A binder for the UPF0148 protein YN1551_1488 from Saccharolobus islandicus faced a mixed chemical problem: covering hydrophobic side chains on a helix and neighbouring loops while accommodating the acidic and basic residues around them.

Target sequence: MTNESEVGVKKAAELLRQGATMLEEACPICKMPLFKLKNGDVVCPVHGKVYIVKSDDEEKIVKRNLQLDEIESILIDGLYLSAKKMKEDPLDSERIIQIIRYLDALERLRKIKINSSE

Starting minibinder, 66 residues: HSRSPAERAEILRVLEWLAALHAVLVAELMAARRSARSPEDRREIRRLRRAIRQVARMFPRYVARL

The predicted pose of the binder on its target:
Amino acid sequence: MTNESEVGVKKAAELLRQGATMLEEACPICKMPLFKLKNGDVVCPVHGKVYIVKSDDEEKIVKRNLQLDEIESILIDGLYLSAKKMKEDPLDSERIIQIIRYLDALERLRKIKINSSE
Amino acid sequence: HSRSPAERAEILRVLEWLAALHAVLVAELMAARRSARSPEDRREIRRLRRAIRQVARMFPRYVARL
Repeated sequence: MTNESEVGVKKAAELLRQGATMLEEACPICKMPLFKLKNGDVVCPVHGKVYIVKSDDEEKIVKRNLQLDEIESILIDGLYLSAKKMKEDPLDSERIIQIIRYLDALERLRKIKINSSE
Repeated sequence: HSRSPAERAEILRVLEWLAALHAVLVAELMAARRSARSPEDRREIRRLRRAIRQVARMFPRYVARL
């Protein structure tokens, strides 16, 4: 019996009749669609008003993750270029050390990204 | 108003399915944004957003039938 789902959908329908707009976002608690009321409030049909702080927190998390992804891309590009140049001189010990440093940086970055996604 | 209980129940079931689809698509969009690396990944994000917008357009149309 999905009574909570049916109740949430009925409340969502009432919000729409009152002129609310269905958003591309979902309630962090129950995953119901979020709705923006005419007065600007963002609400979950089941849990009520969602504060701007929650939206700001999600935006900050998305921004941080994009920045970490950009840094990772830069490190991968550097690693790729260094590995290509190693083909020209496979015994270049300084280049081997630099490749190891890139791999270590990538490992550290990916641990940061895993911890931040929690 | 003039909907039978069976017709209203059917419309509510569709709305429940649309809400569930919305939740899945939003979760996939959030995951795709975290892992995006390539043009293929960016195209997937655009497809997910379009699908979410389509659900958001369909939901009110079914509400109007209640």

All structures and binding effects here were computed, not measured.

Initially, the binder's first helix lay against target S5, E6, V9 and K10 and reached across the loops. Its second helix covered target A12, A13, L16 and M22, while binder R49 and R53 formed salt bridges with target E24. Each trial mutated the baseline, meaning the best design so far.

## Trial 1: R49E+V63A

Predicted engagement of the target by the R49E+V63A variant was essentially unchanged, so the baseline stood. The pose shifted, and both binder positions 49 and 53 lost their salt bridges to target E24. The smaller A63 kept target A13 but released R17, while binder F59 gained target V9 and binder M30 gained target K54. Gains and losses may have cancelled.

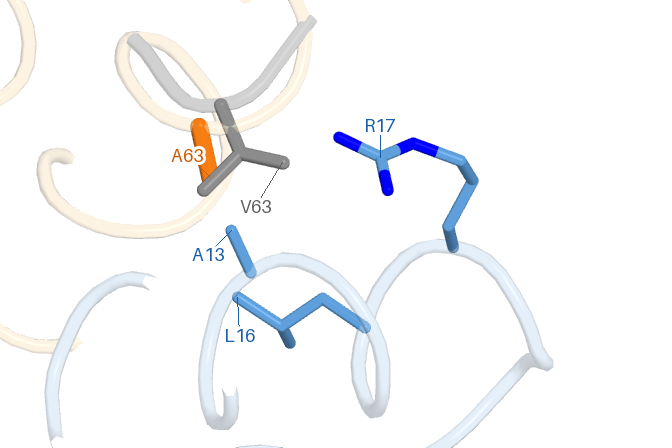
V63A beside target A13, L16 and R17, with the old side chain gray, the new one orange and target residues blue. Only one of the repeated predictions is pictured each time, with dashes for its possible hydrogen bonds; the description keeps to bonds found in a majority of the models.

## Trial 2: A56S+F59M

With A56S+F59M, the binder was predicted to bind much as before, and neither mutation was kept. Serine sat against target M22 as alanine had. Methionine preserved the phenylalanine's contacts with target L16 and M22 but missed A12. Binder R33 also replaced R53 as a partner of target E24. This patch apparently tolerated modest changes in shape and polarity.

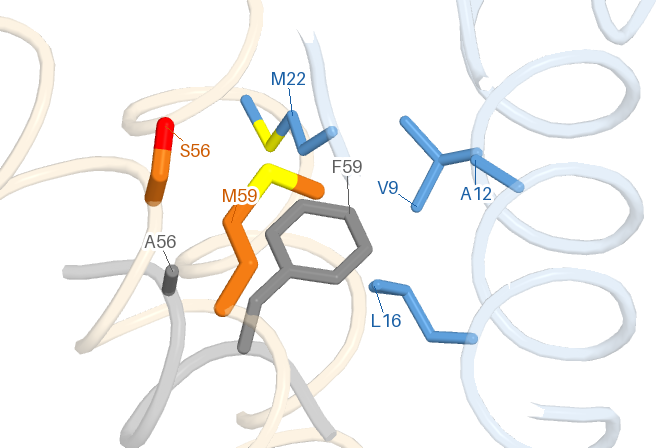
A56S and F59M with target V9, A12, L16 and M22.

## Trial 3: R37E

Predicted affinity for the R37E variant stayed about the same, leaving the baseline in place. This binder loop position had no lasting target contact with either charge. A shifted pose let binder R42 pair with target E118, without evident benefit.

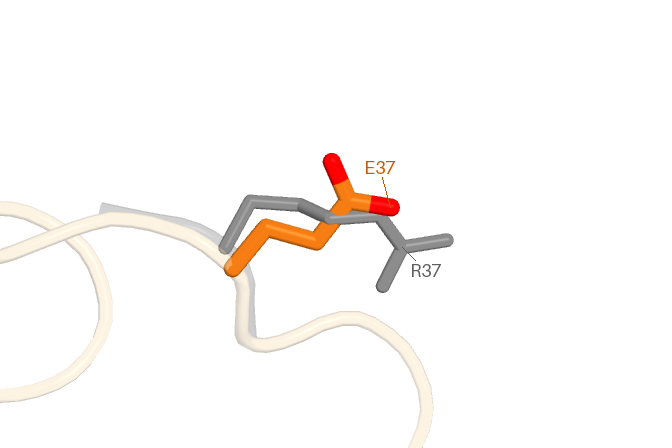
R37E, with the old binder overlaid on the new pose and no target residue near enough to draw.

## Trial 4: L12E+P60I

Modelled engagement by the L12E+P60I variant held roughly level, and the pair was dropped. Like leucine, glutamate rested against target K10, but the opposite charges formed no salt bridge. Isoleucine took over proline's contact with target L16, so both positions simply kept their partners.

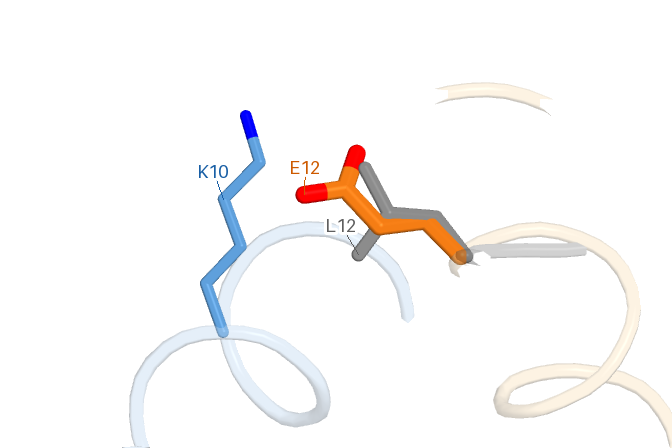
L12E beside target K10, with the old binder overlaid on the new pose.

## Trial 5: R49K

Carrying R49K, the binder probably bound less readily in the model, so arginine stayed. Lysine only grazed target E24, where arginine had made a salt bridge, and binder R53 lost its bridge too as the pose moved. Positive charge alone seemed insufficient, perhaps because arginine's guanidinium reaches farther and offers a carboxylate more hydrogen bonds.

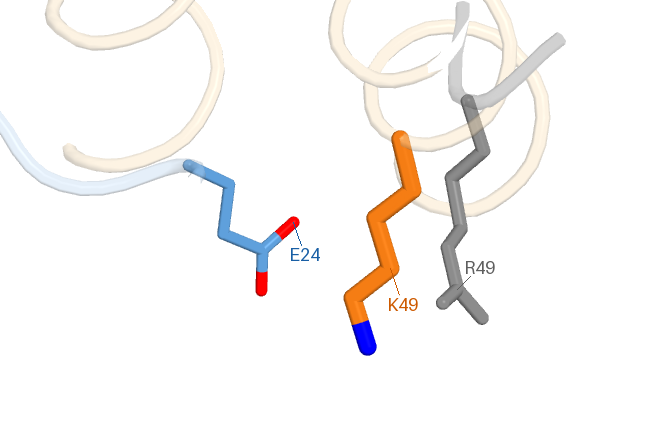
R49K with target E24.

## Trial 6: V26I

Predicted affinity for the V26I variant went down, and valine was retained. Valine had touched target A26, whereas isoleucine met target E24 and E25 in a shifted pose. Binder R49 and R53 both lost their bridges to target E24. The extra bulk may have nudged the binder out of register with this loop.

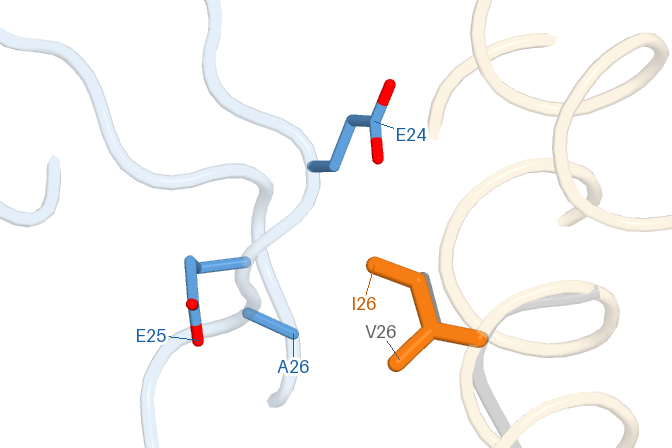
V26I with target E24, E25 and A26, the old binder overlaid on the new pose.

## Trial 7: E28Q

Computed engagement by the E28Q variant intensified slightly, making it the new baseline. Neither side chain held a consistent target contact. The mutation removed a negative charge and the pose shifted, but the contacts did not explain the gain.

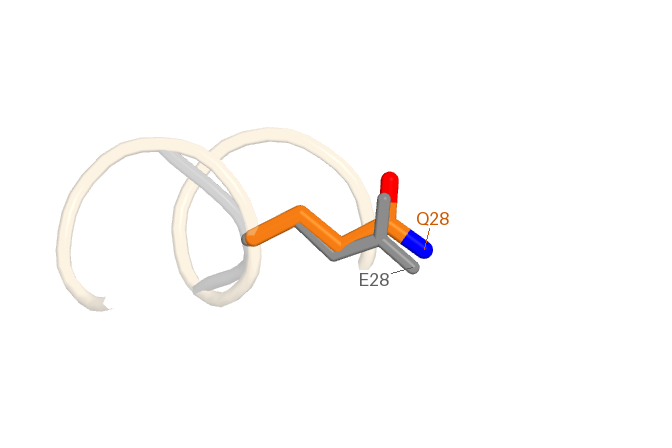
E28Q, with the old binder overlaid on the new pose and no target residue within drawing range.

## Trial 8: M30R

With M30R added, the binder was expected to bind about as before, and the E28Q baseline remained. Neither methionine nor arginine settled against the target, so the new charge had no steady partner there. The pose moved and binder V26 left target A26, at no apparent cost.

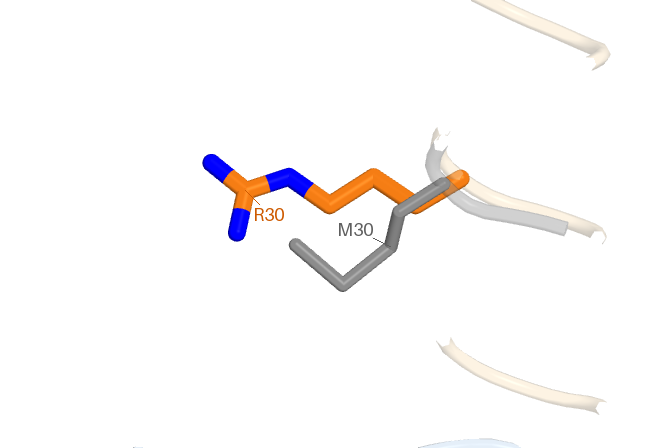
M30R, with no target residue close enough to show.

## Trial 9: R49E

Predicted affinity for the R49E variant fell, and the mutation was discarded. Glutamate merely brushed target E24 in a shifted pose, replacing a salt bridge with a potentially repulsive pairing. Binder R8 also came near the like-charged target R17. The result suggested that V63A had masked a penalty in trial 1, although the baselines differed.

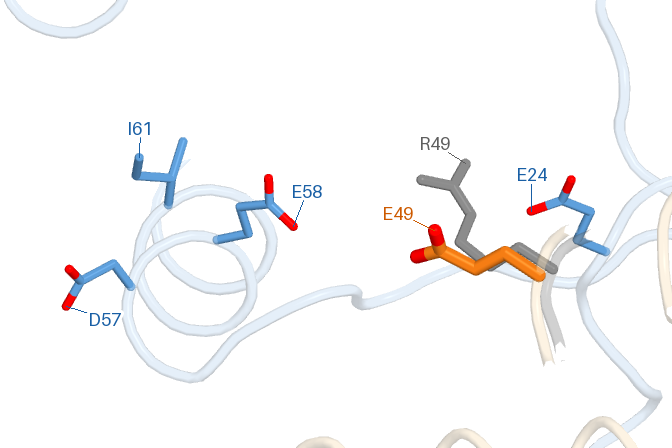
R49E with target E24, D57, E58 and I61.

## Trial 10: L29D

Predicted engagement by the L29D variant persisted almost unchanged, so leucine stayed. It had only skimmed target E24, and aspartate found no stable partner. Other contacts disappeared, including the bridge from binder R53 to target E24, hinting that this bridge mattered less than the one from binder R49.

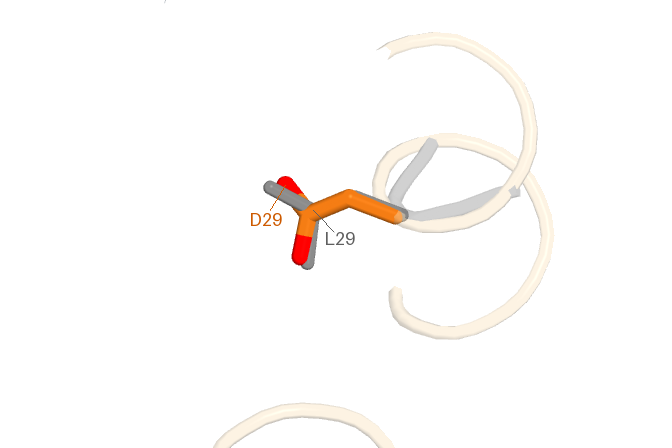
L29D, with the old binder overlaid on the new pose and no target residue near enough to appear.

## Trial 11: R49L+V63M

Given R49L+V63M, the binder was predicted to bind far less readily, and the pair was rejected. No reliable pose emerged from which to read new contacts. Leucine could not reproduce arginine's salt bridge with target E24, and methionine may have been too large for valine's place by target A13 and R17. Their individual effects could not be separated.

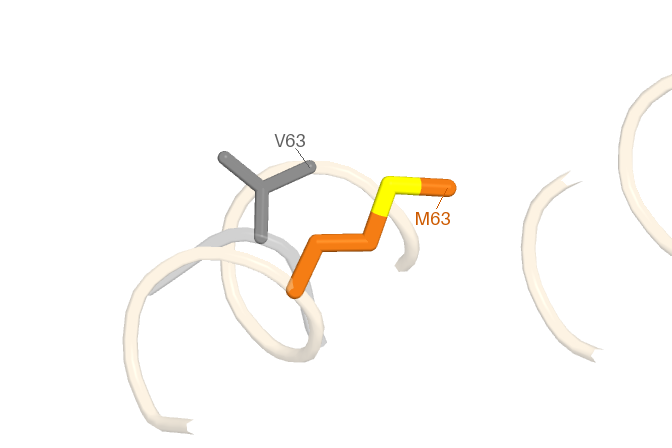
V63M, with the old binder overlaid on the new pose and no target residue in drawing range.

## Trial 12: R53K

Predicted affinity for the R53K variant hardly moved, and the baseline held. The salt bridge to target E24 dwindled to a glancing touch, while binder R33 gained one with target E58. The same substitution had probably hurt at binder position 49, again suggesting that the two arginines were unequal.

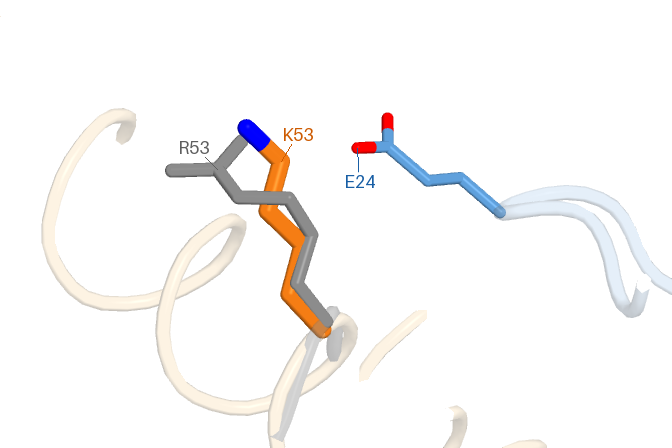
R53K beside target E24, with the old binder overlaid on the new pose.

## Trial 13: L12I+V26M

Modelled engagement by the L12I+V26M variant waned sharply, and neither mutation was carried forward. Binder L12 had contacted target K10 and binder V26 had contacted target A26, but the variant could not be placed with confidence. Crowding at position 26 would fit the V26I result, though isoleucine's branching at position 12 could also have contributed.

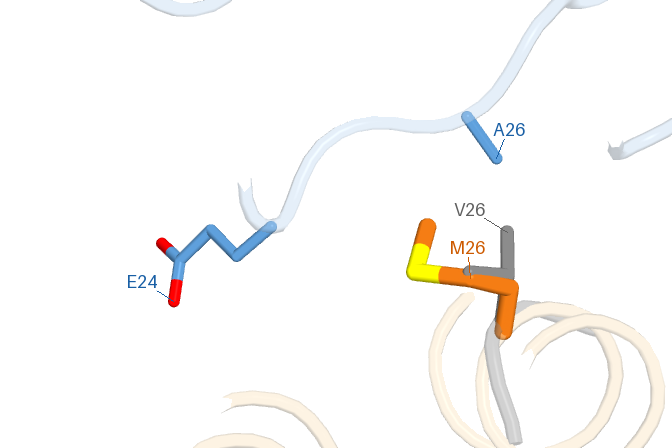
V26M with target E24 and A26, the old binder overlaid on the new pose.

## Trial 14: V63A+R65K

With V63A+R65K, the binder was predicted to bind more readily, and both mutations joined E28Q in the baseline. As in trial 1, alanine retained target A13 and gave up R17, while binder F59 reached target V9. Binder position 65 made no sustained target contact before or after. A smaller residue at 63 plausibly let the nearby aromatic ring seat better, but V63A was never tested alone.

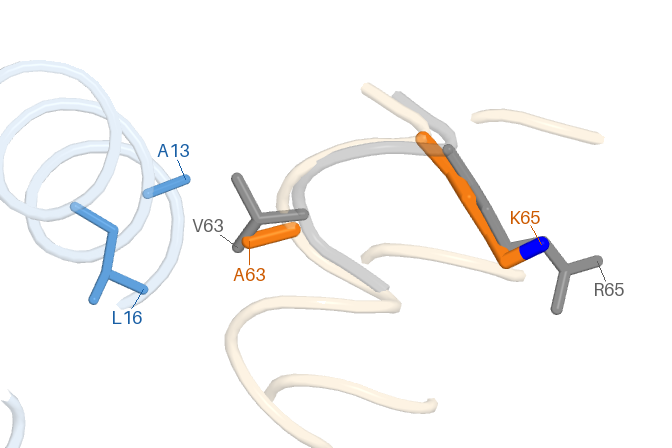
V63A and R65K with target A13 and L16, the old binder overlaid on the new pose.

## Trial 15: E16R+P60E

Predicted affinity for the E16R+P60E variant went up, and it became the baseline. Binder E16 had hydrogen-bonded to the backbone of target E6 while holding two negative charges close together. Arginine traded this for a salt bridge with target E6 and kept the packing against S5, E6 and V9.

Binder E60 touched target L16 as proline had, and binder V26 and R49 gained packing against target E24. Turning repulsion into attraction was a likely explanation, but removing a proline from a helix might also have helped.

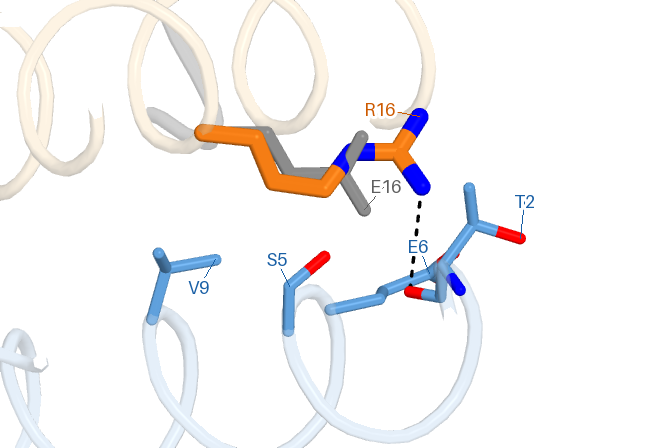
E16R with target T2, S5, E6 and V9.

## The resulting design and its interface

The best design overall was E16R+E28Q+P60E+V63A+R65K, predicted to bind far better than the start.

Final sequence: HSRSPAERAEILRVLRWLAALHAVLVAQLMAARRSARSPEDRREIRRLRRAIRQVARMFERYAAKL

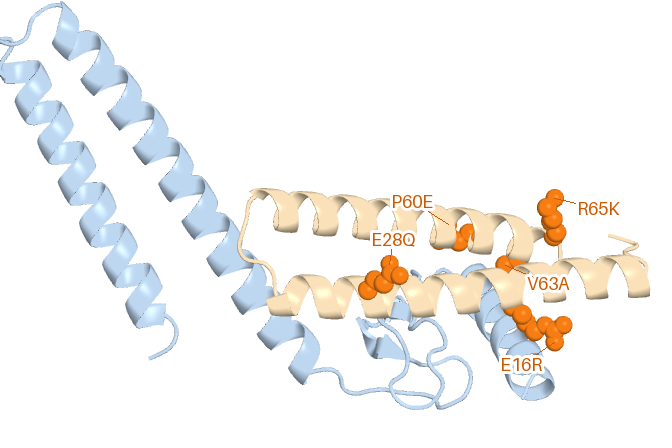
The final complex, with the target pale blue, the binder pale orange and side chains changed from the start as orange spheres.

The predictions favored a largely hydrophobic interface flanked by two binder arginines, R49 paired with target E24 and R16 with target E6. On the first helix, binder L12 and L15 lay along the target helix, A19 fitted against target M32 and P33, and H22 hydrogen-bonded to the backbone of target L23. Positions 15, 19 and 22 were never varied. On the second helix, a small residue at 56 met target M22, and a large hydrophobic one at 59 covered target V9, A12, L16 and M22.

Compact side chains appeared to suit binder positions 26 (valine) and 63 (alanine), while 29, 30, 37 and 53 tolerated the substitutions tried. The support for R16 and A63 came only from paired mutations. Within those limits, the predictions argued against replacing binder R49, enlarging positions 26 or 63, or pointing an acidic side chain at target E6 or E24.